Client: The target is a PilZ domain-containing protein from Methylobacterium: MNERRIDERRRKDEAGLIAIDEHTTLPCIIYDISASGVRLILPETALVPDTFILHSACIEGIEVCRVVWRSDETIGATFSRTAA

My starting nanobody, numbered sequentially, is: QVQLVESGGGLVQTGGSLRLSCAASGRTLLLYSMGWFRQAPGKEREFVSSIGPIDDETFYANSVKGRFTISRDNAKNTVYLQMNSLKAEDTAVYYCAAHYSLNSNFENLPGKAYWGQGTQVTVSS

The predicted pose of the binder on its target:
Amino acid sequence: MNERRIDERRRKDEAGLIAIDEHTTLPCIIYDISASGVRLILPETALVPDTFILHSACIEGIEVCRVVWRSDETIGATFSRTAA
Amino acid sequence: QVQLVESGGGLVQTGGSLRLSCAASGRTLLLYSMGWFRQAPGKEREFVSSIGPIDDETFYANSVKGRFTISRDNAKNTVYLQMNSLKAEDTAVYYCAAHYSLNSNFENLPGKAYWGQGTQVTVSS
Repeated sequence: MNERRIDERRRKDEAGLIAIDEHTTLPCIIYDISASGVRLILPETALVPDTFILHSACIEGIEVCRVVWRSDETIGATFSRTAA
Repeated sequence: QVQLVESGGGLVQTGGSLRLSCAASGRTLLLYSMGWFRQAPGKEREFVSSIGPIDDETFYANSVKGRFTISRDNAKNTVYLQMNSLKAEDTAVYYCAAHYSLNSNFENLPGKAYWGQGTQVTVSS
């Protein structure tokens, strides 16, 4: 008997919001997401600071994210979570 | 890079209607605030209408509320401005603009704004 598990990354294509500061929010597309991180698509990745807040309908609440890498239109980031 | 091309301008009588289109190439408009501005001869360019990314929240200058409707078709990568009940004071060159941010009022925005070449709208009395 074989069970298939969904891999650590799932394609989402969902809208997301990146909070730059208390007054500035940039839209993005969440390309995929896993337990540990996210890949985002946006036109101007240089505008996003190394640590940012991500908000989306597919993420309950908010996520504090840390940029791992960026290209012209893509950011790979990890979630900064505190263990309880 | 984003390139914007406006079309649909022309000559129309007072009370008439026109629909402007703004086709984008180079990048999808989904994440952009899109706007229409206009400039009459000898005047400064002024805001007409805008539509935000994602949830398509719309804004209008007081002079056009109730007469103009902005919309977008992301599948066609195109933004529209439906202009009804046109008045002589609507005569201007209309420009399409795009800006990457959630803020669709185009004020104090980070990053680069893109502009089209403009399309002439002339409303005769």

Consultant: Every structure and binding effect discussed here is computed, not measured.

Client: The first round is S101->N in the binder's CDR3, where serine grazes target T25, L26 and P27. Is that a stronger or weaker candidate?

Consultant: Neither; it is predicted to be about equivalent. Asparagine only brushes P27, apparently adding little, so the starting design remains the parent sequence.

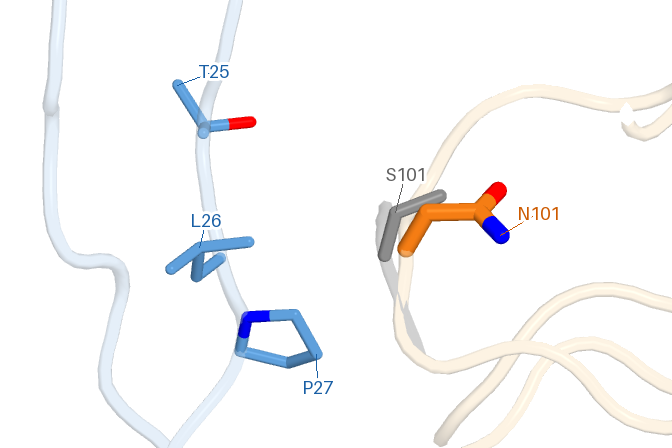
S101->N near target T25, L26 and P27, with the old side chain gray, the new one orange and target residues blue. Dashes in these pictures mark polar contacts in a single prediction; the text counts only contacts that most of the models share.

Client: Next come L31->F in CDR1 and P110->S in CDR3. Leucine rests against target P27, C28, I29, L42 and P43; proline skims T24 and L47. Do they help or hurt?

Consultant: They help in the prediction, and both enter the parent sequence. F31 trades P27 for I41, and S110 settles against T24. Binder R27 gains a salt bridge to target D72, while binder Y32 and Y114 replace K112 in hydrogen bonding to target E44. The ring may fill the hydrophobic patch better, though either mutation could be responsible.

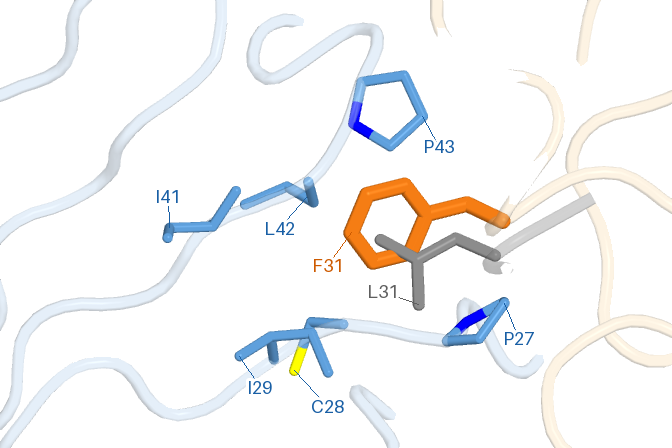
L31->F beside target P27, C28, I29, I41, L42 and P43.

Client: F31 occupies that patch, and I54 in CDR2 touches target A15. After F31->A and I54->T, does binding go down?

Consultant: Yes, predicted binding drops sharply, and the complex cannot be modelled reliably. Both mutations remove hydrophobic surface, a plausible cause, but their effects cannot be separated.

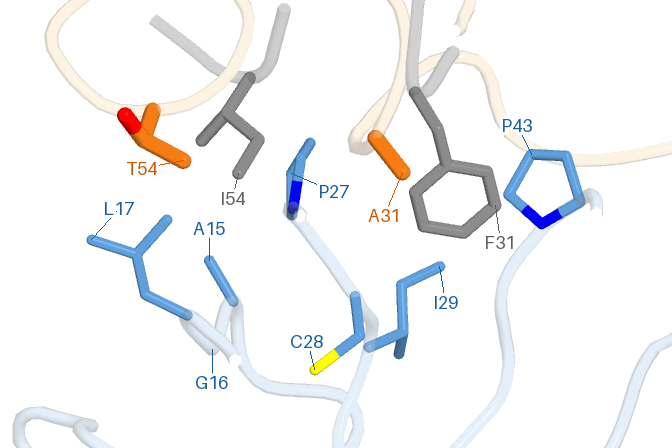
F31->A and I54->T with target A15, P27, C28, I29 and P43.

Client: Y114 in CDR3 hydrogen bonds to target E44. Is Y114->F stronger or weaker?

Consultant: Much weaker, the prediction suggests, with no dependable placement on the target. Phenylalanine lacks the hydroxyl that bonds to E44, which may be part of the reason.

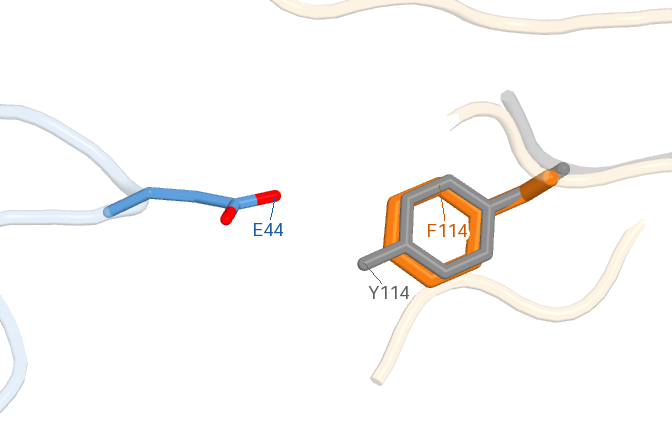
Y114->F near target E44.

Client: Y100 in CDR3 lies against target L26, P27, L42, P43, E44 and L47, and hydrogen bonds to P27's backbone. S101 makes only glancing contact. Would Y100->W with S101->M help or hurt?

Consultant: They hurt predicted binding badly, leaving the docking uncertain. Tryptophan may not fit where tyrosine does, though methionine could also contribute.

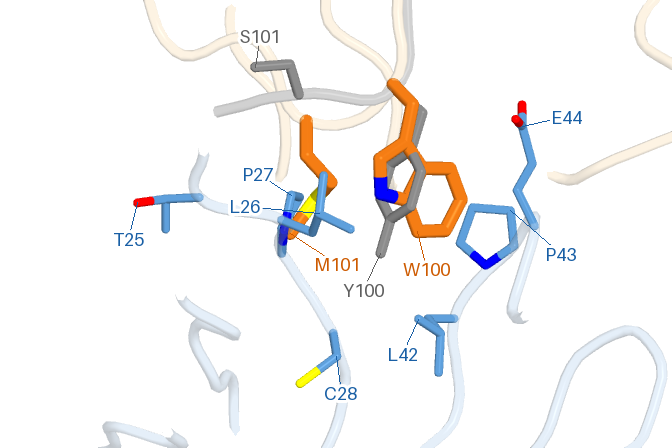
Y100->W and S101->M overlaid on the parent's pose, with target T25 through C28 and L42 through E44.

Client: L102 in CDR3 touches target L17 and T25, sharing a backbone hydrogen bond with T25. With L102->V, plus Y114->S at the E44 contact, does binding fall?

Consultant: Yes, it is predicted to fall. V102 keeps the backbone bond and touches T25 and P27, but misses L17. S114 has no lasting contact, and Y32 also lets go of E44. New contacts from binder R27 and L30 apparently cannot make up for the shorter side chains.

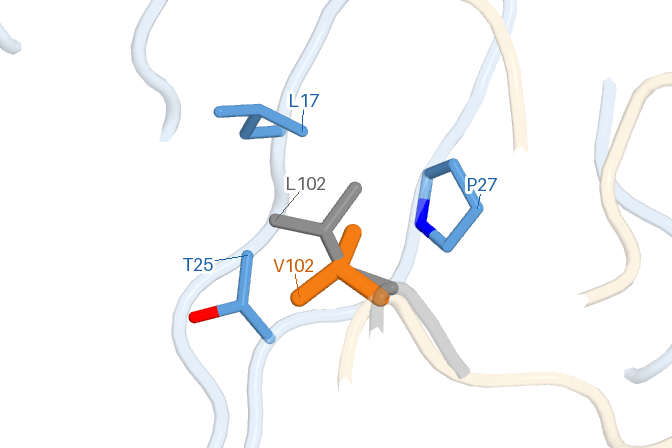
L102->V beside target L17, T25 and P27.

Client: What about F31->I at the hydrophobic patch, with S110->G where serine meets target T24? Stronger or weaker?

Consultant: Weaker, it seems, and the modelled arrangement is unreliable. Isoleucine lacks the ring's broad face and glycine may loosen the loop; either could matter.

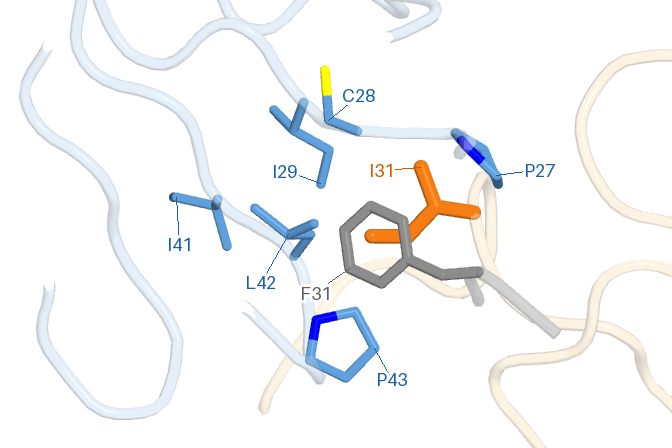
F31->I with target P27, C28, I29, I41, L42 and P43.

Client: Does Y100->V alone help or hurt, given tyrosine's spread of contacts and its bond to target P27?

Consultant: It hurts greatly in the prediction, with no trustworthy complex emerging. Valine probably covers too little surface, and its side chain cannot hydrogen bond.

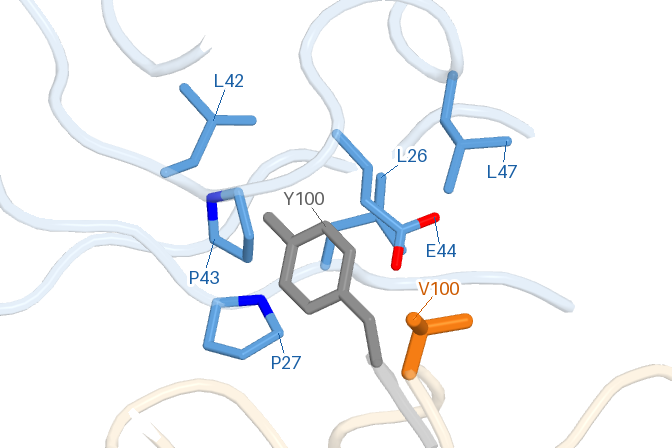
Y100->V overlaid on the parent's pose, with target L26, P27, L42, P43, E44 and L47.

Client: Back at the tyrosine bonded to target E44, does Y114->D lower binding?

Consultant: Yes, predicted binding declines. D114 makes no stable contact, and Y32 loses its E44 bond too. Aspartate is short and may repel the glutamate. Yet phenylalanine fares worse here than aspartate or serine, which the contacts do not explain.

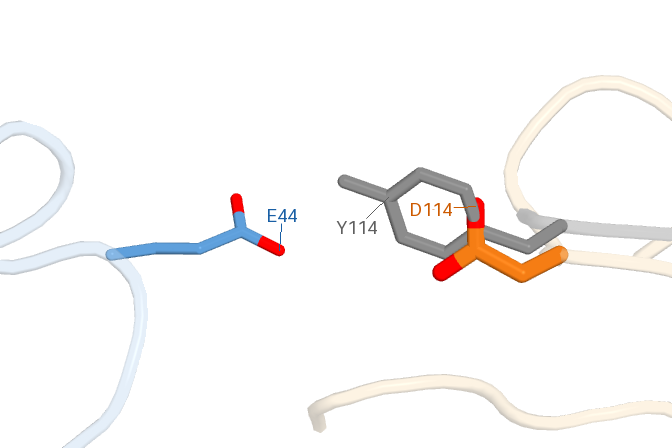
Y114->D near target E44.

Client: Y32 in CDR1 touches target P43 and bonds to E44, while L102 meets L17 and T25. Is Y32->F with L102->T stronger or weaker?

Consultant: Far weaker, by prediction, and its position on the target is unresolved. Losing both a hydrogen bond donor and leucine's reach may be too much.

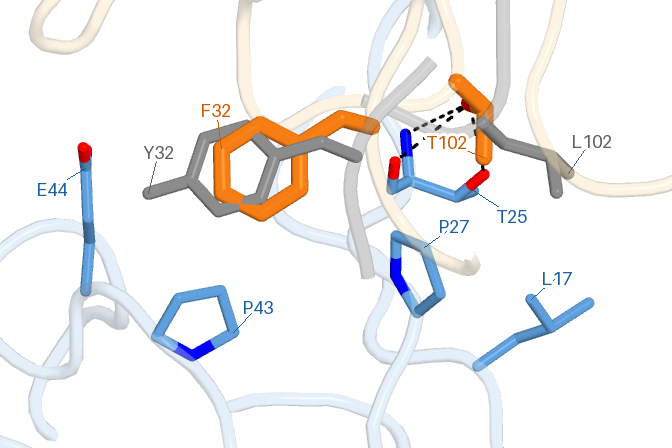
L102->T and Y32->F with target L17, T25, P27, P43 and E44.

Client: Suppose S101->N returns, now with L102->R. Serine only skims the target, and leucine holds L17 and T25. Help or hurt?

Consultant: They are predicted to help, and both join the parent sequence. N101 hydrogen bonds to the backbone of target H23 and T25 and touches T24. R102 preserves leucine's contacts and the backbone bond, adding P27, while binder R27 bonds to P43's backbone. Arginine's long stem may substitute for leucine. Since S101->N was neutral on the starting design, asparagine may need its new surroundings, but arginine is never tested alone.

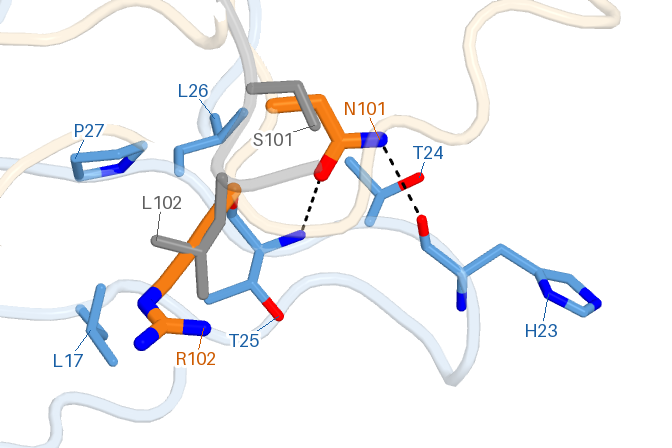
L102->R and S101->N with target L17 and H23 through P27.

Client: F31, now also touching target P27, and Y100 both lean on L42 and P43. After F31->V and Y100->L, does binding decrease?

Consultant: Yes, steeply in the prediction, which finds no convincing way to dock it. Smaller aliphatic side chains probably leave gaps where the rings sit.

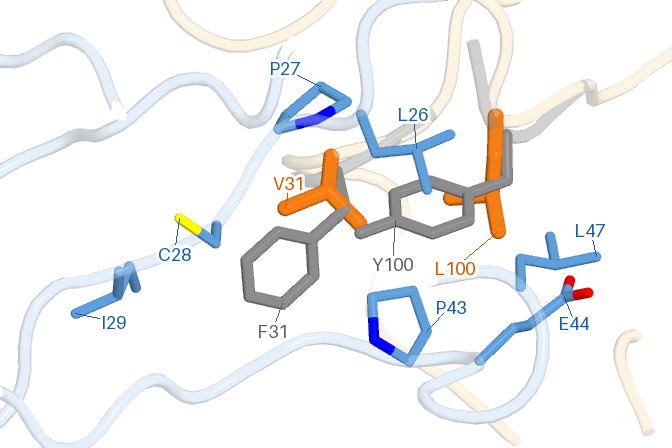
F31->V and Y100->L overlaid on the parent's pose, with target L26 through I29, P43, E44 and L47.

Client: L109 in CDR3 has no consistent contact with the target. Is L109->H stronger or weaker?

Consultant: Stronger, as modelled, so it becomes the parent sequence. H109 lightly brushes target H23 and T24, and S110 rests on T24 again, although R27 loses its P43 backbone bond and Y100 leaves L47. Histidine may suit this polar edge, but such faint contacts hardly explain the gain.

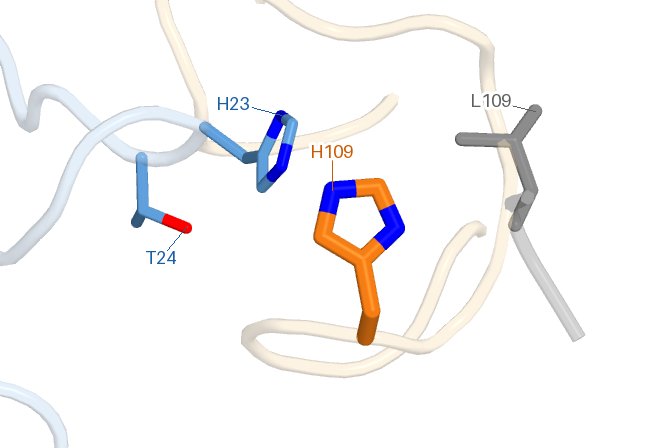
L109->H near target H23 and T24, with the earlier binder overlaid on the new pose.

Client: Does Y32->F by itself help or hurt, where tyrosine meets target P43 and E44?

Consultant: It hurts predicted binding. The ring stays against P43, but the E44 bond disappears, as do binder R27's salt bridges to target D72 and E73. R27 bonds to P43's backbone instead, and binder L30 and Y100 reach I29 and L47 respectively. The hydroxyl may help hold CDR1 in position.

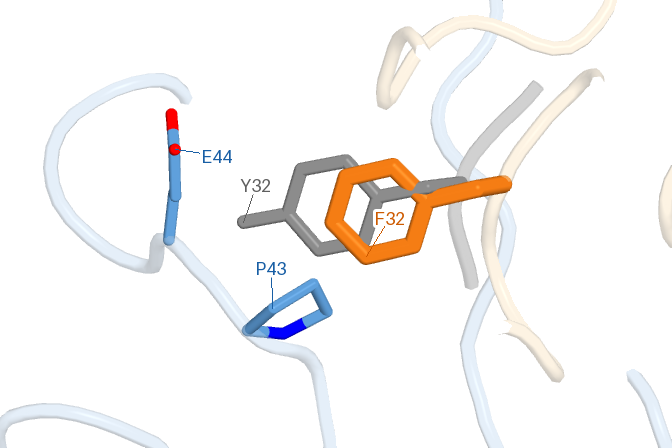
Y32->F beside target P43 and E44.

Client: With only F31->V, replacing the ring on target P27 through I29 and I41 through P43, does binding go down?

Consultant: Yes, the predicted loss is large, and no reliable binding mode remains. This isolates position 31, suggesting that valine is too small for the patch.

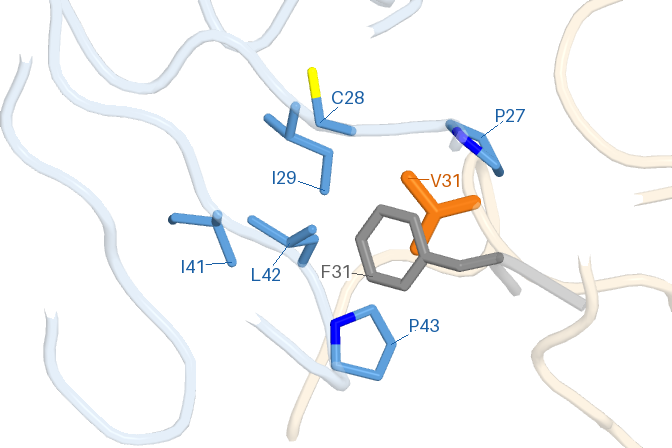
F31->V with target P27, C28, I29, I41, L42 and P43.

Client: Now pair F31->V at that patch with Y100->F, where tyrosine bonds to target P27's backbone. Stronger or weaker?

Consultant: Much weaker, it appears, again without a credible modelled complex. F31->V alone does comparable damage, so this says little about Y100's hydroxyl.

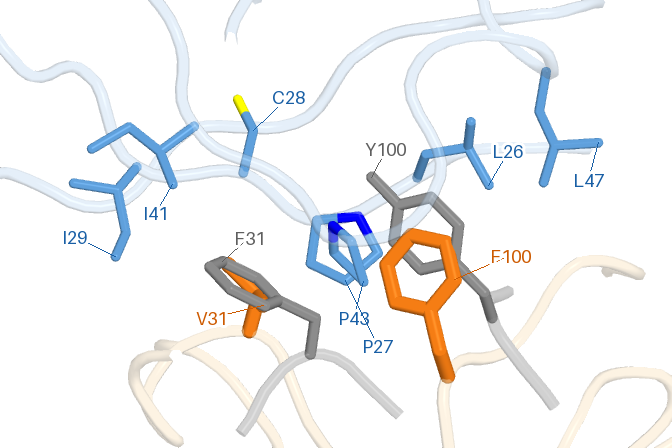
Y100->F and F31->V with target L26 through I29, I41, P43 and L47.

Client: Which design comes out best overall?

Consultant: The one carrying L31->F, S101->N, L102->R, L109->H and P110->S. It is predicted to bind far better than the start, with moderate confidence in its interface: QVQLVESGGGLVQTGGSLRLSCAASGRTLLFYSMGWFRQAPGKEREFVSSIGPIDDETFYANSVKGRFTISRDNAKNTVYLQMNSLKAEDTAVYYCAAHYNRNSNFENHSGKAYWGQGTQVTVSS

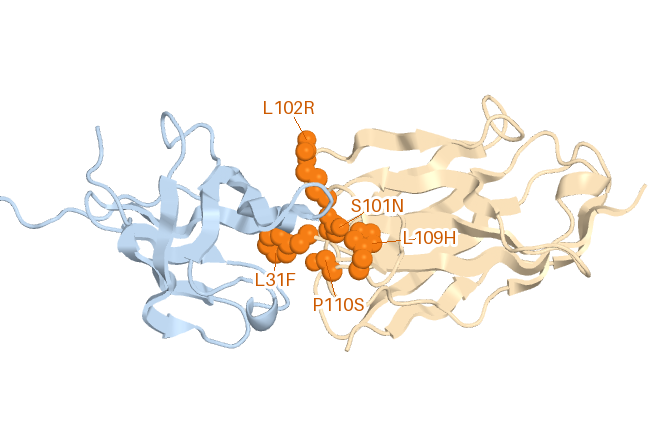
The final complex, with the target pale blue, the binder pale orange and side chains that differ from the start as orange spheres.

Client: What does this target want from a binder?

Consultant: The predictions favor aromatic rings on the largely hydrophobic surface around target P27 and P43: phenylalanine at binder position 31 and tyrosine at 100. They favor polar partners for the neighboring acidic residues, with binder Y32 bonding to E44 and R27 pairing with D72 and E73. Y114 also seems worth keeping, although its E44 bond is not among the final design's main contacts.

Along target H23 through T25, they favor hydrogen bonds from binder N101, N103 and the backbone of 102, where a long side chain also reaches target L17. H109 and S110 appear to suit the edge by T24.

They disfavor shrinking 31 or 100, removing the hydroxyl at 32 or 114, and placing aspartate at 114. Tryptophan at 100 and short side chains at 102 also look unpromising, though these appear only alongside other mutations.